Interviewer: How does the starting design, a 94-residue minibinder, sit on its target, a STAS/SEC14 domain-containing protein from Bdellovibrionales?

The target sequence: MKGVTMHDIVENQGSYLGIRLAGTIDQEEYKNLMNRLRTKLKTFDHIDLLVDFTDCDRITLGALWEDLKFDLQNFRAVRNFAIVGNSDKLKMLDPLSEPFVSGEAKFFKKEDEDKARKWVH

The starting binder: MLFAIFMPLEVEPPDKEELEKEAKEYYEKIKDDEEFLEGFLEALQESIERLEKKKEYLDEIEDENAEETKEAIDLIIDFLEDVKEKIEEWKEEQ

Predicted starting complex, target first:
Amino acid sequence: MKGVTMHDIVENQGSYLGIRLAGTIDQEEYKNLMNRLRTKLKTFDHIDLLVDFTDCDRITLGALWEDLKFDLQNFRAVRNFAIVGNSDKLKMLDPLSEPFVSGEAKFFKKEDEDKARKWVH
Amino acid sequence: MLFAIFMPLEVEPPDKEELEKEAKEYYEKIKDDEEFLEGFLEALQESIERLEKKKEYLDEIEDENAEETKEAIDLIIDFLEDVKEKIEEWKEEQ
Repeated sequence: MKGVTMHDIVENQGSYLGIRLAGTIDQEEYKNLMNRLRTKLKTFDHIDLLVDFTDCDRITLGALWEDLKFDLQNFRAVRNFAIVGNSDKLKMLDPLSEPFVSGEAKFFKKEDEDKARKWVH
Repeated sequence: MLFAIFMPLEVEPPDKEELEKEAKEYYEKIKDDEEFLEGFLEALQESIERLEKKKEYLDEIEDENAEETKEAIDLIIDFLEDVKEKIEEWKEEQ
């Protein structure tokens, strides 16, 4: 069975954007997400971003292609990047080095999502 | 941006023919901006090197999920290398 592709805008205020990803993120869904970021950058100099990928299981290389294009065209436009997930996923990401952000990228457990939101602002 | 979260996820192999076609279309859009094109190639190489270092880290930890994560990383590296090689090839054909 092919996975269900979704993203959900949890909160969108000023330069801050909170997003939840679930299921399989494919190229079309990711392109739509990147276009939302491009629209926000028409008004703001940067984005502070929270992405909750706790329920995201799979991603396609097409989505990676869209991410690469965005990151190079909008180099360092994301300032602070909070990454929320479960402990099993997070331990594989350490140490984090994210050259495409202008601030910091940090990991948070799902139960610490409120701390993540506070930190990213 | 998603590079940070790709590694703990299952990576679905691409339709190589479709992605090559899209990469060619993108190359045609950016090819006349030589500075941007060289920066794009440099970023691909830096990303590959960072992923190789991540694999070295995963070799040092004793976690049964590390092998699965390294397999995902290898798919991503292969993709980035393929993109880099194709762009270099097309650049030489001009």

Designer: All structures and outcomes here are computed, not measured. The binder's N-terminal segment lies against hydrophobic target residues including Phe53, Phe81 and Ile83. Binder Glu10 and Glu12 pair their backbones with a target loop at Asp57 and Ile59, and the three later helices cover the target helix running from Leu61 to Gln73.

Interviewer: Does L44V make it a better or a worse binder?

Designer: A worse one, by prediction. Leu44, in the binder's third helix, rests against target Leu68, while valine makes no steady contact. It is probably too short to reach.

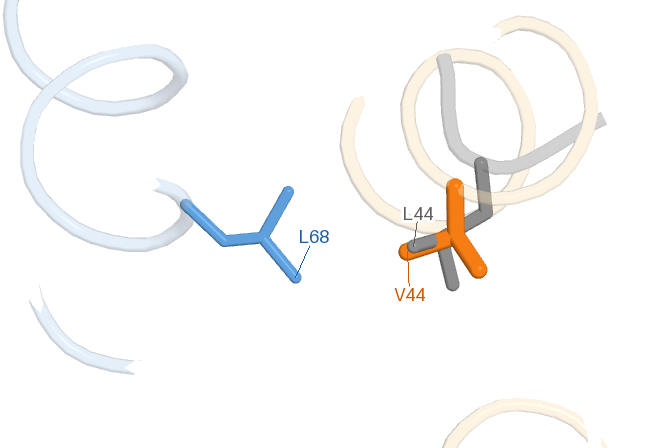
L44V beside target Leu68, with the old side chain gray, the new one orange and the target's residues blue. The close-ups each come from a single predicted structure, whose polar contacts are dashed; the discussion ignores those that don't recur across predictions.

Interviewer: How does E22Q fare against the parent, the best design so far?

Designer: It is predicted to fare worse. Glu22, in the binder's second helix, hydrogen-bonds to target Gln27 but sits near the like charge of Glu66. Glutamine removes that charge and bonds to target Trp65 instead, which apparently does not make up for losing Gln27.

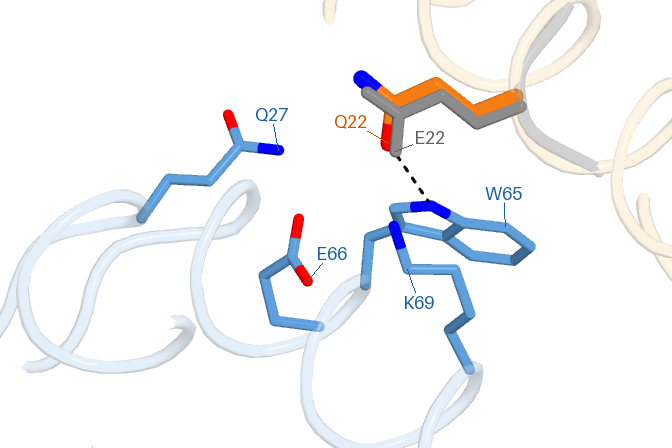
E22Q with target Gln27, Trp65 and Glu66, the old binder overlaid on the new pose.

Interviewer: Would M1F bind less well than the parent?

Designer: Yes, less well, as modelled. At the binder's N-terminus, phenylalanine keeps methionine's contacts with target Leu49 and Phe81 but loses Met34 and Leu37, and the binder shifts. A rigid ring may fit less easily than a flexible chain.

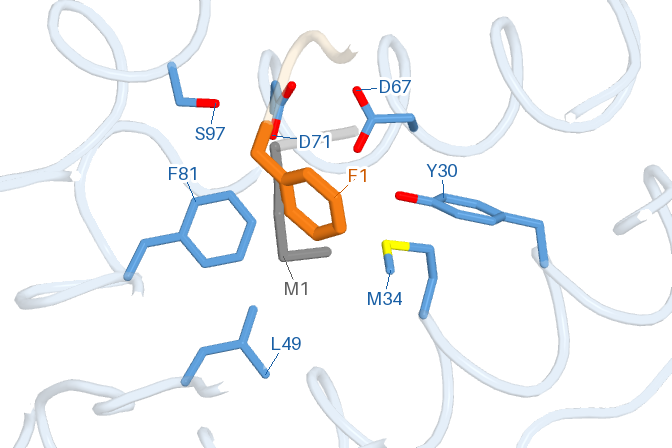
M1F among target Met34, Leu49, Asp67, Asp71 and Phe81.

Interviewer: Is I5L expected to enhance or reduce affinity?

Designer: It is expected to reduce it. Ile5, in the binder's first helix, touches target Phe53 and Ile83. Leucine trades Ile83 for Leu93, and some contacts elsewhere disappear. The side chains are equal in size, so branching probably matters.

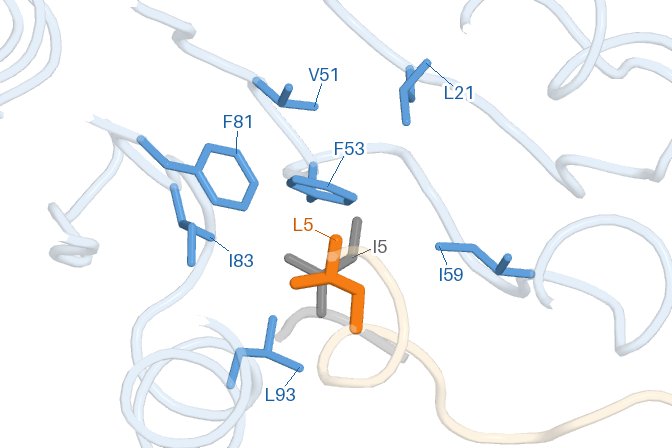
I5L with target Phe53, Ile83 and Leu93.

Interviewer: What is the binding outcome of G39F?

Designer: A predicted improvement, so this design becomes the parent. Gly39, in the binder's third helix, has no steady target contact, whereas phenylalanine reaches target Leu72 and Phe75. Covering that hydrophobic patch plausibly outweighs losses at binder Met1 and Thr69.

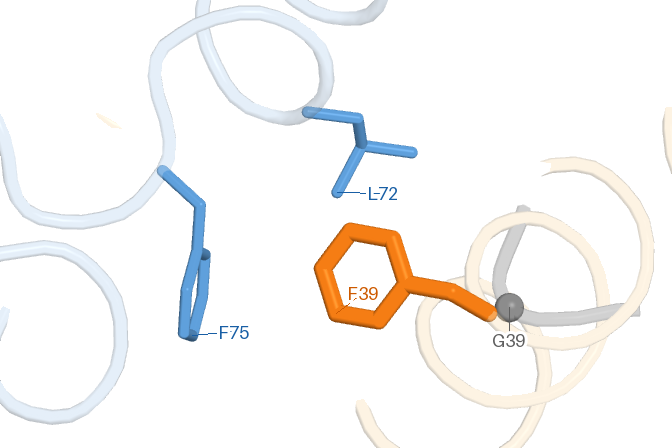
G39F beside target Leu72 and Phe75.

Interviewer: Does adding E22I give a better or a worse binder?

Designer: A far worse one, in the prediction. Isoleucine cannot make glutamate's hydrogen bond to target Gln27. It settles against target Lys69, Leu72 and Gln73 as the binder moves, suggesting that the polar contact helps set the pose.

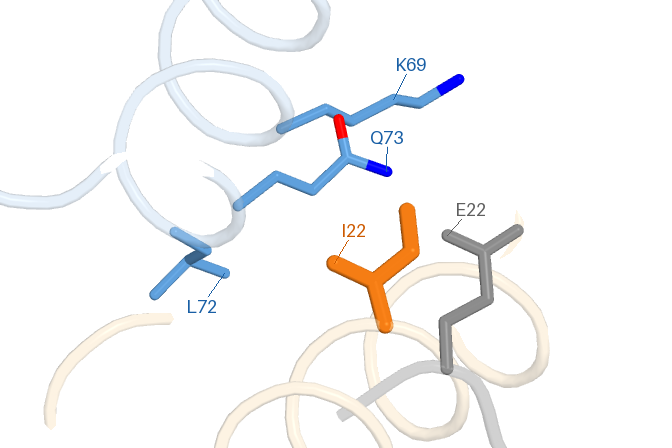
E22I with target Lys69, Leu72 and Gln73, the old binder overlaid on the new pose.

Interviewer: How does L2E compare with the parent?

Designer: It is predicted to fare about equally, and is not kept. In this parent, binder Leu2, in the N-terminal loop, touches target Val78 and Phe81; glutamate lies against Phe100 instead. New contacts from binder Met1 and Tyr57 may compensate.

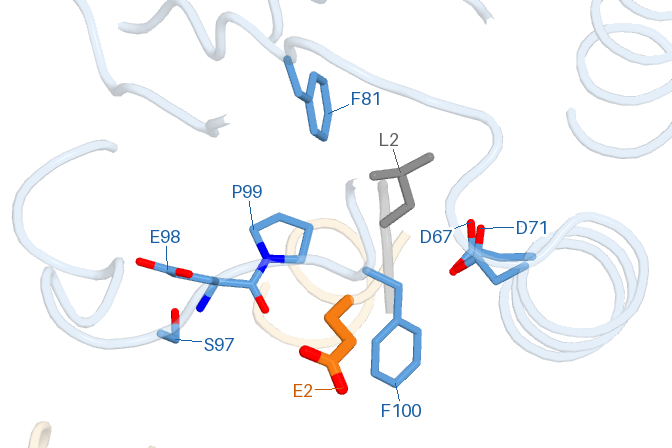
L2E near target Asp71, Phe81 and Phe100.

Interviewer: Would A4V bind less well?

Designer: No, about as well by prediction, so alanine stays. Ala4, in the binder's first helix, has no steady partner in this parent, and valine only grazes target Asp67. The added bulk seems to bury little.

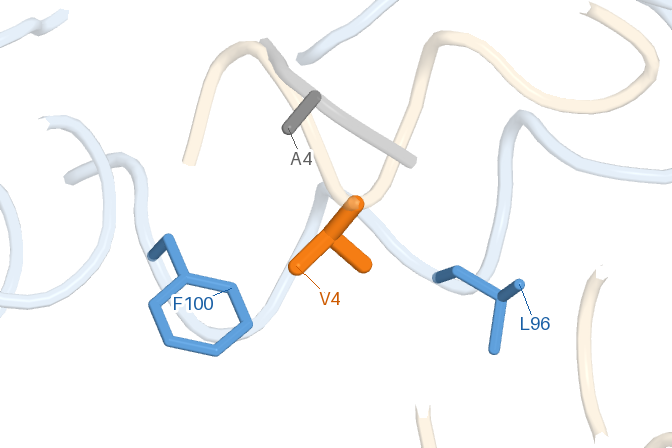
A4V with target Leu96 and Phe100, the old binder overlaid on the new pose.

Interviewer: Should L80Y raise or lower affinity?

Designer: It is expected to lower it. Leu80, in the binder's fourth helix, only brushes target Leu68 in the parent. Tyrosine makes fuller contact, although binder Arg50 loses a hydrogen bond to the backbone of target Pro95. Harmless mutations lose that bond too, so the contacts do not explain the result.

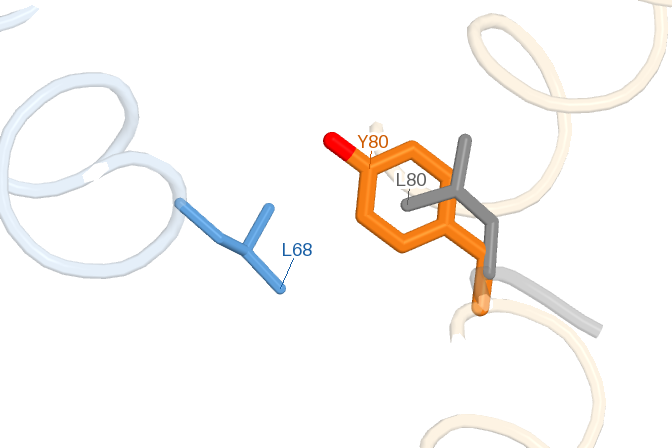
L80Y beside target Leu68.

Interviewer: Is the binder better or worse with Y26E?

Designer: Worse, as modelled. Tyr26, in the binder's second helix, lies against target Trp65, Lys69 and Gln73. Glutamate keeps the latter two, including the hydrogen bond to Gln73, but loses Trp65, and the pose changes. The aromatic ring seems to be what is missed.

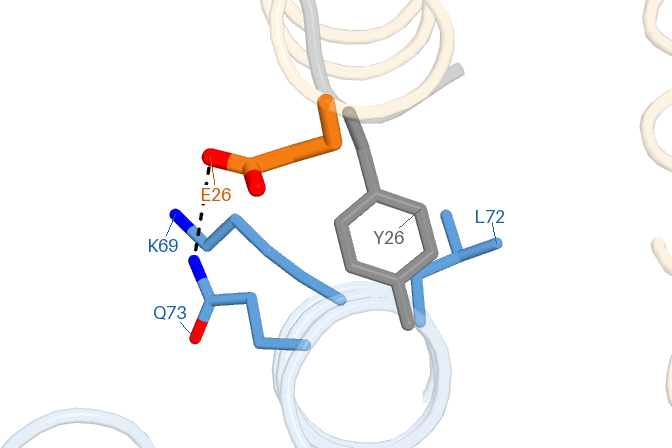
Y26E with target Lys69, Leu72 and Gln73, the old binder overlaid on the new pose.

Interviewer: How does A23I fare?

Designer: It is predicted to fare better, and joins G39F in the parent. Both side chains touch target Trp65 from the binder's second helix, but isoleucine probably covers more of the ring. Meanwhile binder Val83 loses contact with Trp65, and binder Thr69 regains target Met92.

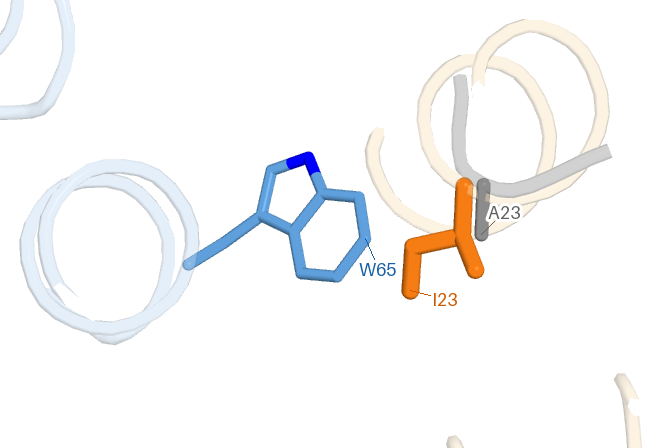
A23I beside target Trp65.

Interviewer: What does E22L do to binding?

Designer: It brings a large predicted reduction. Leucine gives up the bond to target Gln27 and finds no steady partner. The binder shifts, and its Glu10 loses both a salt bridge to target Arg58 and a backbone bond to Ile59, so the disruption appears to spread.

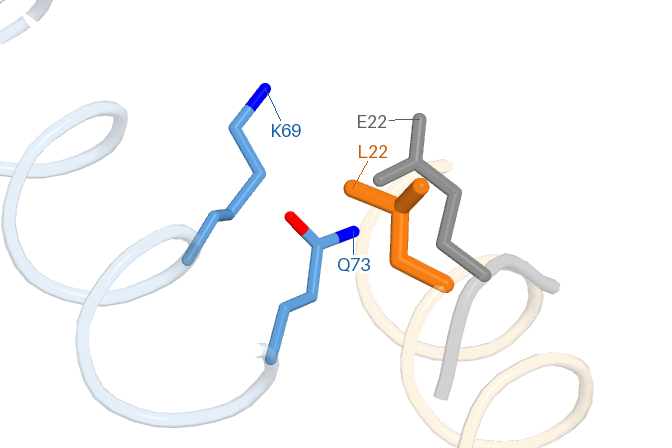
E22L with target Lys69 and Gln73, the old binder overlaid on the new pose.

Interviewer: Would A4L bind less well than the parent?

Designer: No, predicted binding is about the same, and the parent stands. Binder Ala4 now skims target Ile83, Leu93 and Leu96, and leucine touches Leu93 and Glu98 just as lightly. As with valine, a larger side chain finds no firm packing.

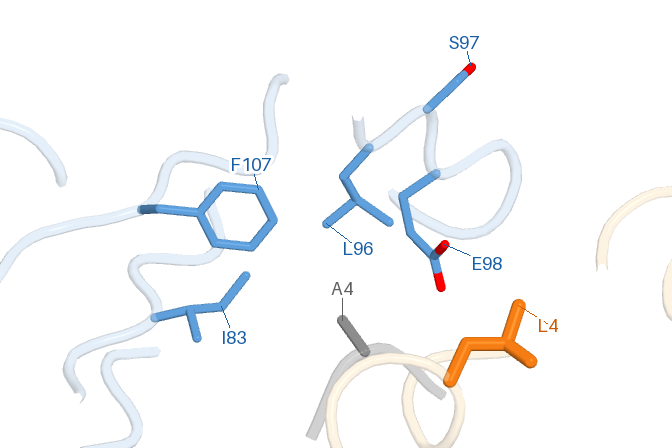
A4L near target Ile83, Leu96 and Glu98.

Interviewer: Is F79L expected to enhance or reduce affinity?

Designer: It is expected to reduce it greatly. Phe79, in the binder's fourth helix, spans target Leu61, Leu64 and Trp65, while leucine reaches only Leu64. Binder Leu19 and Phe40 also lose contacts. Despite gains at binder Leu80 and Val83, the ring seems needed to hold this hydrophobic cluster together.

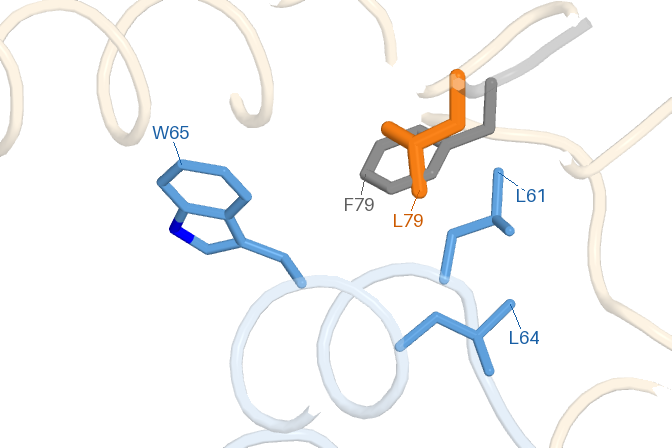
F79L with target Leu61, Leu64 and Trp65.

Interviewer: Does E22R make a better or a worse binder?

Designer: A far worse one, by prediction. Arginine might seem a natural partner for target Glu66, but this design has no reliable placement on the target, so its contacts cannot be read. Losing glutamate's bond to target Gln27 is a possible cause that fits the other replacements too.

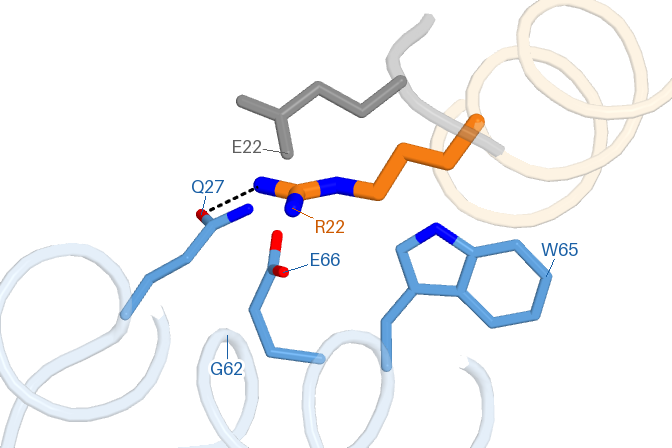
E22R with target Gln27, Trp65 and Glu66.

Interviewer: How does E68L fare against the parent?

Designer: About equally in the prediction, and it is not carried forward. Glu68, in the binder's fourth helix, forms a salt bridge with target Lys89, whereas leucine has no lasting contact. The bridge may be worth little, or a new hydrogen bond from binder Tyr57 to the backbone of target Lys91 may offset its loss.

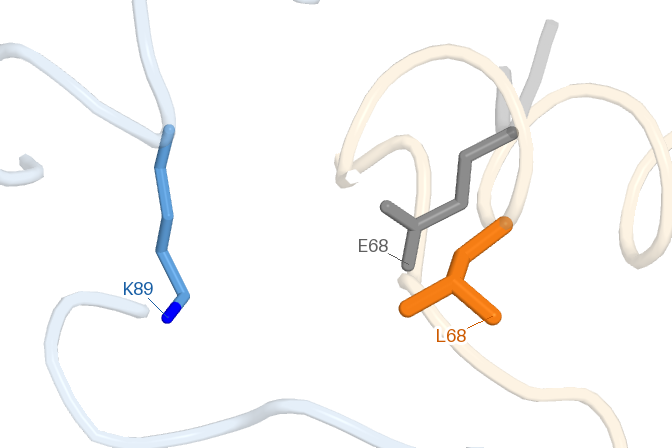
E68L beside target Lys89.

Interviewer: Which design is best overall?

Designer: The one carrying G39F and A23I, which is predicted to bind far better than the start and has a confidently modelled interface.

Its sequence: MLFAIFMPLEVEPPDKEELEKEIKEYYEKIKDDEEFLEFFLEALQESIERLEKKKEYLDEIEDENAEETKEAIDLIIDFLEDVKEKIEEWKEEQ

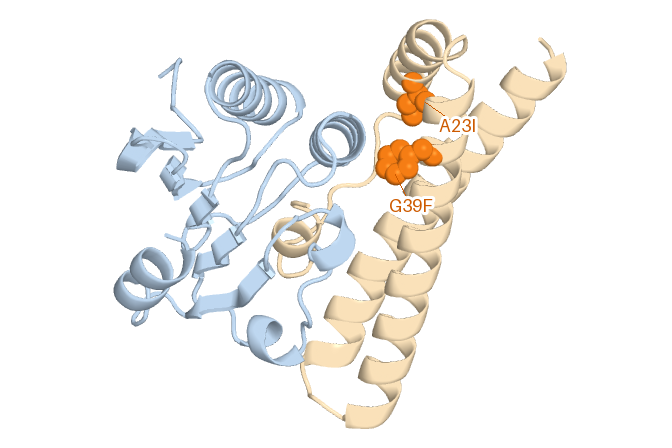
The whole final complex, with the target pale blue, the binder pale orange and the G39F and A23I side chains as orange spheres.

Interviewer: What does this target want from a binder?

Designer: The predictions favor broad hydrophobic cover of the target from Leu61 to Phe75. On the binder, that means aromatic rings at 26, 39 and 79, isoleucine at 23 against target Trp65, and leucine at 44 to reach target Leu68. Near the binder's N-terminus they favor flexible Met1 and branched Ile5. Binder Glu10 and Glu12 hold the target loop around Arg58, though neither is tested by mutation.

They also favor glutamate at binder position 22, bonded to target Gln27 despite the nearby negative charge: glutamine is worse, and isoleucine, leucine and arginine are far worse. Binder positions 2, 4 and 68 tolerate the mutations tried without benefit. The predictions argue against shrinking the side chains at 44 or 79, swapping the ring at 26 for an acid, or enlarging Leu80 to tyrosine.